Interviewer: What surface does this nanobody cover on its target, a bacterial PaaI family thioesterase?

The target sequence: MSARVPVEFRGQPEPFFALLGFDIDEVQPDFCRMRLPFRPALRTGGEMVHGGAIASLIDSAGVVAVWSNVPPEITRGATASMTVHYLAAAEGVDLVAEARIVRRGRSVVFVDVTVSSPDGEPVAKGTLVYKLSGGSSRQG

The starting nanobody: QVQLQESGGGLVQPGGSLRLSCAASGSIGLIMRMGWYRQPPGKQREWVATINIVDRTYYADSVKGRFAISRDNAKNTVYLQMNDLKPEDTAVYYCNAMQPDRESWGQGTQVTVSS

Backbone model:
Amino acid sequence: MSARVPVEFRGQPEPFFALLGFDIDEVQPDFCRMRLPFRPALRTGGEMVHGGAIASLIDSAGVVAVWSNVPPEITRGATASMTVHYLAAAEGVDLVAEARIVRRGRSVVFVDVTVSSPDGEPVAKGTLVYKLSGGSSRQG
Amino acid sequence: QVQLQESGGGLVQPGGSLRLSCAASGSIGLIMRMGWYRQPPGKQREWVATINIVDRTYYADSVKGRFAISRDNAKNTVYLQMNDLKPEDTAVYYCNAMQPDRESWGQGTQVTVSS
């Protein structure tokens, strides 16, 4: 089952998504595909996409995948840790991240993210440990 | 920051129907889910229904089968269709929107079910 995510309501997109240029292609339960279209501002001093931009893409895709399947009583979350492995250089190309839940515990979610070029070649991979907590407005 | 505007509350007889609307506006960003809560007279606020980013819906047992939550992405609006209303459904109904580290609440709309 696939659903399109509205990337904007009224007003401005999230500042960091706008800064990096992330596009959400698809969200399903426990899954997110997110793109980072290439722009010269994303480069290192050479032609490669900056590792920080790739890490940001991994983190963002992971968060969306986590929240795609969170029960109503959970109202807060944060990335507790993230590991990124840079597998190959990406020069002047768009990047695609696919985030998938490995294990969804009650308070801790483990996420794998792959980043590839449009032709499918691996560029990076990451893992996230994401903490969930309930009831910030528990008077409900 | 997300601003939420509820509408559609009112007075209705038992067995009747109402549809609540909640329009989201402002600097929205990524909303992970939206939902409805209610506060009956003299009671604490309680959860009613939720729709998440992939359109999965969740309901409190007390409203399951009678209420339906839905979303119109083109209008940035979430709806609560309330059917077969009962006196115990009388409450102020609040719209809620959830971002990863923030909740937003509407002002509330009164629903009164009485003969």

Designer: It spans the target's N-terminal loop around Phe9, a helix bearing Trp67, and the following loop with Pro72. Numbering runs sequentially along each chain. Every complex here is modelled, so all outcomes are predictions, not measurements.

Interviewer: The opening round puts valine in place of the binder's Leu30, in CDR1, and asparagine in place of Met98, in CDR3. Leucine rests on target Phe17, methionine on Trp67 and Thr75. Is that beneficial?

Designer: It is predicted to be inconsequential, so the start remains the running best. Valine only grazes target Ile24, and asparagine Thr75, suggesting the old contacts are dispensable here.

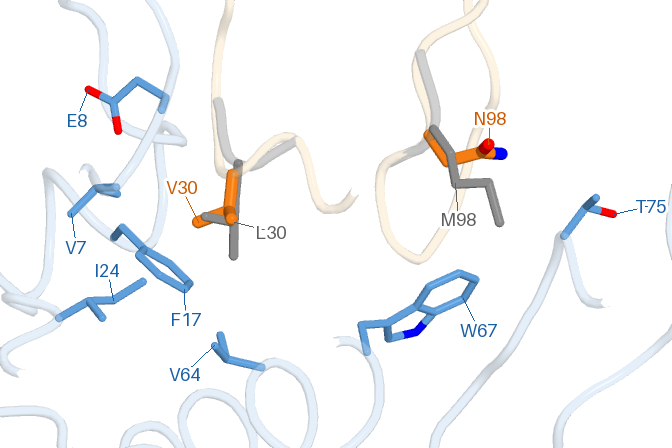
Valine in place of Leu30 and asparagine in place of Met98 near target Phe17, Trp67 and Thr75, with old side chains gray, new ones orange and target residues blue. Dashes in these pictures mark polar contacts in a single prediction; the text counts only contacts that most of the models share.

Interviewer: Take phenylalanine in place of Arg33 and tyrosine in place of Arg56. The first arginine hydrogen-bonds to the target backbone at Pro71, Pro72 and Ile74; the second, in CDR2, touches Pro29 and bonds to Asn69. A weaker binder?

Designer: Yes, far weaker in prediction. No reliable binding arrangement emerges. Lost hydrogen bonds may matter, but neither change can be blamed individually.

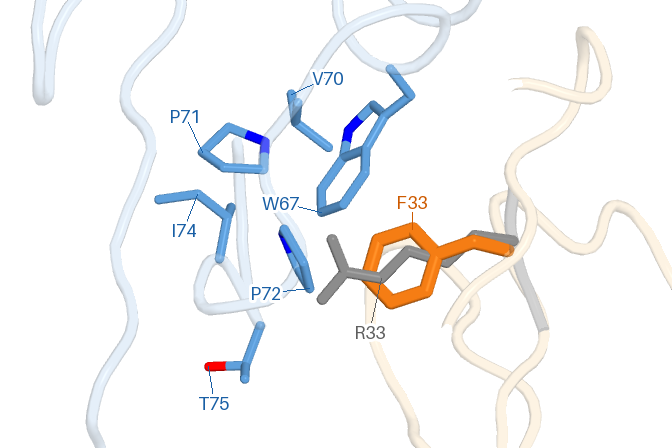
Phenylalanine in place of Arg33, with target Trp67 and Pro72.

Interviewer: What happens with leucine in place of Val54, which contacts target Val27, Gln28 and Ser68?

Designer: Predicted binding decreases. Leucine keeps those partners and adds Pro29, so the contacts don't explain the decline.

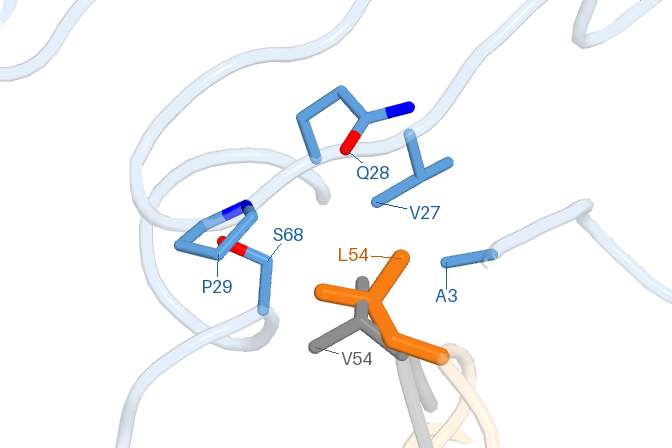
Leucine in place of Val54, with target Val27, Gln28 and Pro29.

Interviewer: Your verdict on leucine in place of Gly29, which skims target Gln12 and Glu14: help or hindrance?

Designer: Neither, by the prediction. Leucine reaches target Pro13, apparently for little benefit.

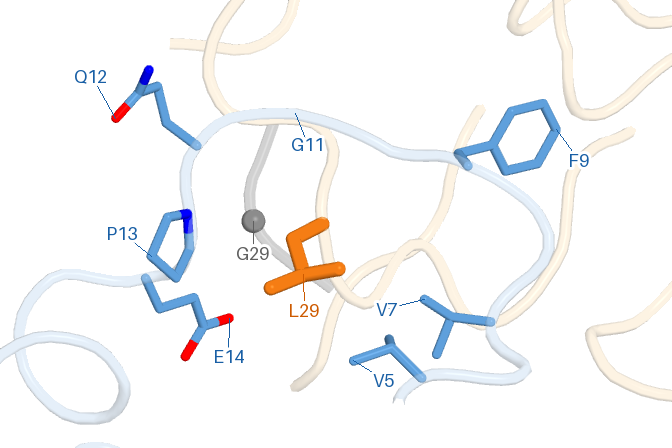
Leucine in place of Gly29, with target Gln12, Pro13 and Glu14.

Interviewer: Lysine in place of Arg33, with its backbone partners and packing on target Pro72: good idea or bad?

Designer: Neither; modelled binding holds steady. Lysine gives up the packing but, as another long, positive donor, keeps the hydrogen bonds. The starting design stays.

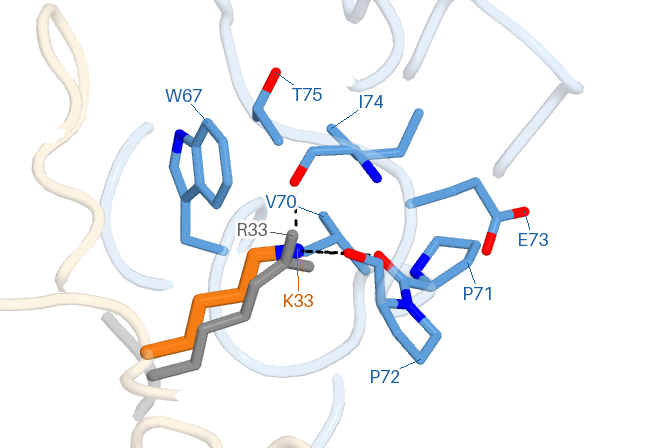
Lysine in place of Arg33, with target Pro71, Pro72 and Ile74.

Interviewer: Is valine in place of Ile28, which lies against target Phe9 and Arg10, beneficial?

Designer: Yes, in prediction, and it becomes the running best. Valine meets target Glu14, while binder Ser27 pairs backbones with Gln12, and framework Arg71 and Asn76 touch Pro6 and Glu8. The smaller side chain may let the target's loop settle differently.

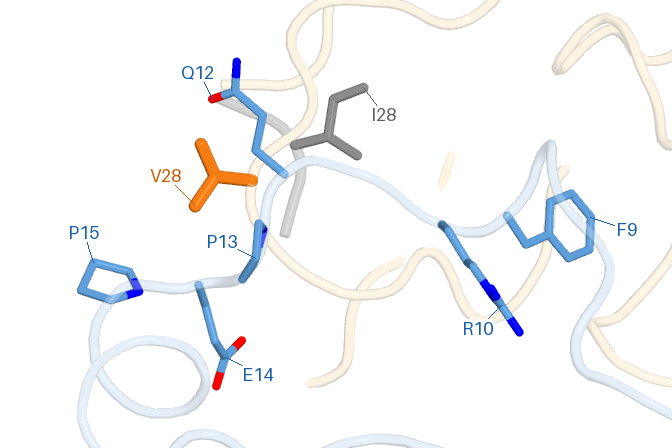
Valine in place of Ile28, with target Phe9, Arg10 and Glu14.

Interviewer: Next, tyrosine in place of Ile53, which touches target Val5, Phe9 and Ser68, and aspartate in place of Arg56, the partner of Pro29 and Asn69. Do they weaken binding?

Designer: Yes, the predicted loss is large, with no dependable placement of the binder. Added bulk or reversed charge could be responsible.

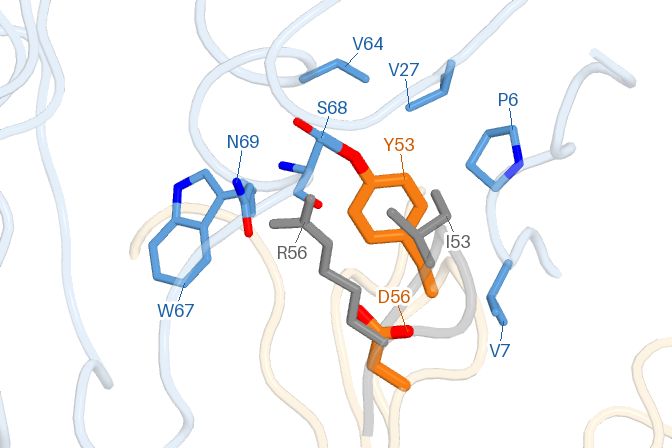
Tyrosine in place of Ile53 and aspartate in place of Arg56, with target Val27, Ser68 and Asn69.

Interviewer: Suppose CDR3 gets lysine in place of Gln99 and asparagine in place of Asp101, where neither original has a stable contact. What happens?

Designer: Predicted binding increases, and both carry forward. Lysine forms a salt bridge with target Glu14; asparagine lies against Arg76 and hydrogen-bonds to Gly77's backbone. The binder shifts, its Val28 taking over the Gln12 bond. Two idle positions now engage, which plausibly explains their joint gain.

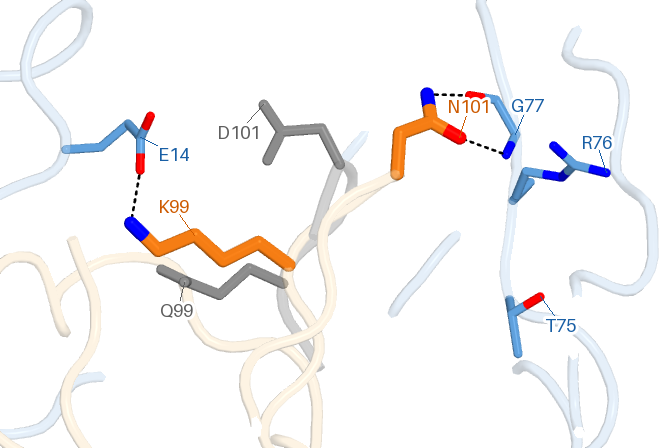
Lysine in place of Gln99 and asparagine in place of Asp101, with target Glu14, Arg76 and Gly77.

Interviewer: Help or hindrance: serine in place of Leu30, now against target Glu14 and Phe17, with phenylalanine in place of Met34, against Phe9?

Designer: Neither, as modelled, so they are left behind. Serine loses target Phe17 but bonds through its backbone to Glu8, and phenylalanine keeps Phe9. Gains and losses seem to cancel.

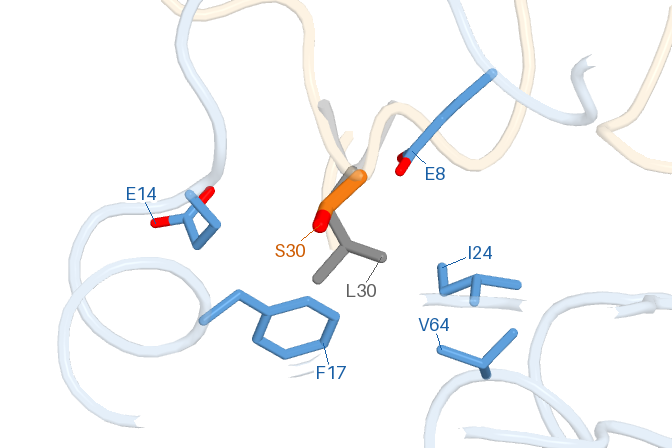
Serine in place of Leu30, with target Glu8, Glu14 and Phe17.

Interviewer: Is glycine in place of Arg33, still bonded to the target's Pro72 loop, a good idea?

Designer: A bad one; predicted binding drops. Glycine makes no lasting contact, and binder Val28, Leu30 and Val54 each lose one. Stripping the side chain probably leaves that loop unsupported.

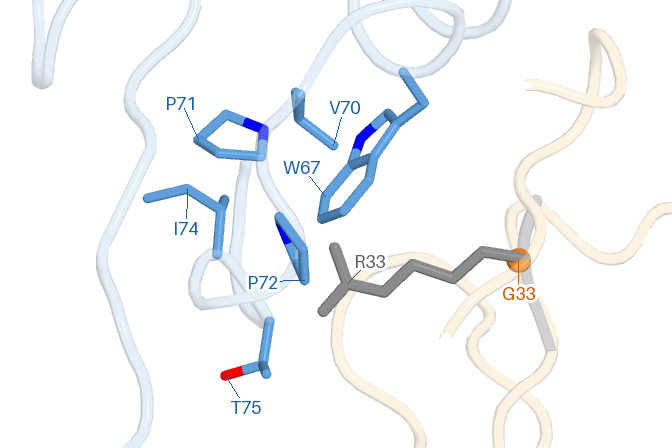
Glycine in place of Arg33, with target Pro71, Pro72 and Ile74.

Interviewer: Is phenylalanine in place of Arg33, alone this round, beneficial, given arginine's bonds to that loop?

Designer: Yes, it is predicted to be, giving a new running best. The ring packs against target Trp67, Val70 and Pro72, while binder Tyr37 and Glu103 gain a hydrogen bond and a salt bridge with Arg138. Filling this hydrophobic patch apparently outweighs arginine's bonds. That casts suspicion on tyrosine at 56 earlier, though the binder has changed since.

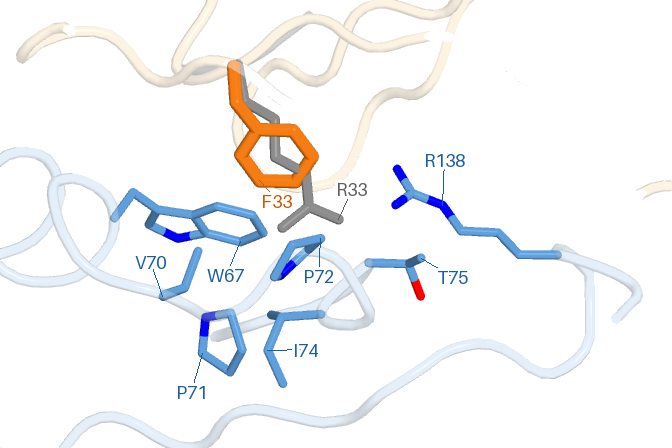
Phenylalanine in place of Arg33, with target Trp67, Val70, Pro72 and Arg138.

Interviewer: Does phenylalanine in place of Gly29, whose backbone now pairs with target Gln12, make a weaker binder?

Designer: Yes, predicted binding is weaker. The ring reaches target Glu8, Pro13, Phe17 and Ile24, but the Gln12 bond goes, as does binder Leu30's bond to Glu8. Its bulk may disturb the backbone fit.

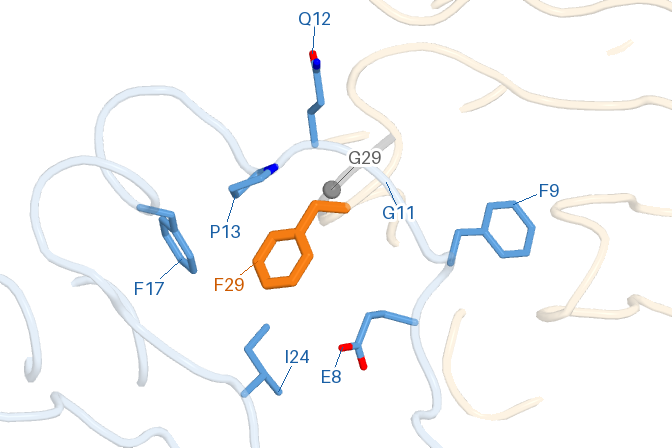
Phenylalanine in place of Gly29, with target Glu8, Pro13, Phe17 and Ile24.

Interviewer: What happens with lysine in place of that Gly29, plus threonine in place of Val54, which touches target Val27, Gln28 and Pro29?

Designer: Computed binding increases, and both join the running best. Lysine packs along target Gly11 and Pro13, forms a salt bridge with Glu8 and bonds to Phe9's backbone. Threonine, shaped like valine, keeps its partners. Charge pairing is a likely contributor, though neither change is isolated.

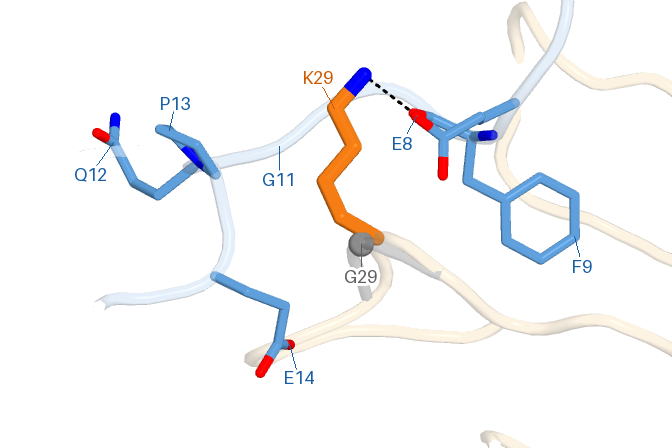
Lysine in place of Gly29, with target Glu8, Phe9 and Pro13.

Interviewer: Your verdict on glycine in place of Ser27, which brushes target Glu14, and leucine in place of Tyr58, which lies on Pro72?

Designer: A major predicted hindrance. Leucine still touches target Pro72 and glycine holds nothing, while binder Lys29 and Leu30 lose hydrogen bonds and Phe33 loses Trp67. A looser CDR1 or the missing ring could be the cause.

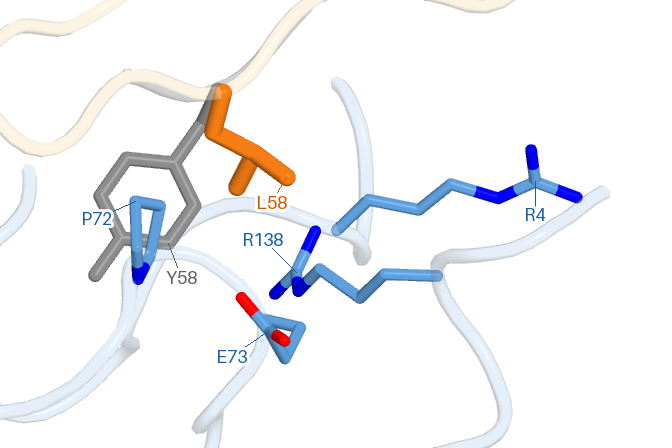
Leucine in place of Tyr58, with target Pro72 and Glu73, the old binder overlaid on the new pose.

Interviewer: And tryptophan in place of Tyr58, against that same proline: good idea or bad?

Designer: Bad; expected binding drops. Tryptophan keeps target Pro72, but binder Lys29 loses its bond to Phe9 while gaining contact with Gln12. The contacts offer no clear explanation.

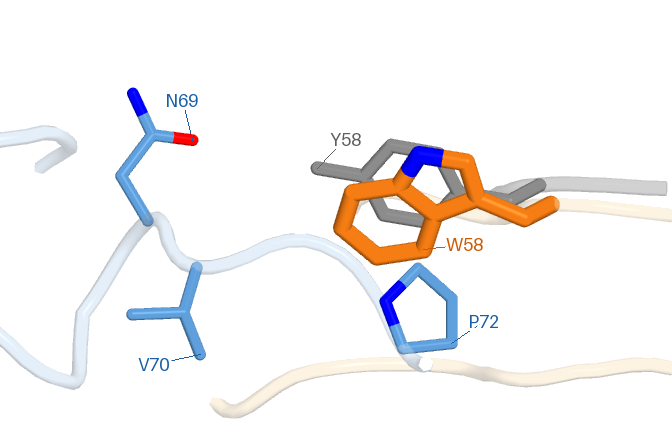
Tryptophan in place of Tyr58, with target Asn69, Val70 and Pro72.

Interviewer: Which design is best overall?

Designer: The one carrying Val28, Lys29, Phe33, Thr54, Lys99 and Asn101. It is predicted to bind far better than the start, with a confidently modelled interface.

Its sequence: QVQLQESGGGLVQPGGSLRLSCAASGSVKLIMFMGWYRQPPGKQREWVATINITDRTYYADSVKGRFAISRDNAKNTVYLQMNDLKPEDTAVYYCNAMKPNRESWGQGTQVTVSS

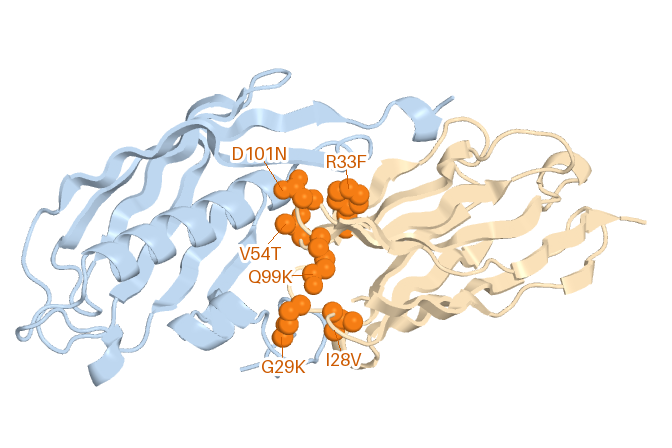
The whole final complex, target pale blue and binder pale orange, with side chains that differ from the start as orange spheres.

Interviewer: So what does this target want?

Designer: The predictions favor hydrophobic cover for its Trp67 and Pro72, from binder Met32, Phe33 and Tyr58, and for its Phe9, from Val28, Ile31 and Met34. Around these they favor polar partners: binder lysines at 29 and 99 for target Glu8 and Glu14, asparagine at 101 for Gly77's backbone, and Tyr37 and Glu103 for Arg138.

They favor compact side chains at binder positions 28 and 54, while 30 seems tolerant. They disfavor glycine at 33, phenylalanine at 29, leucine at 54 and replacing Tyr58. Arg56 looks worth keeping, although it is never changed alone.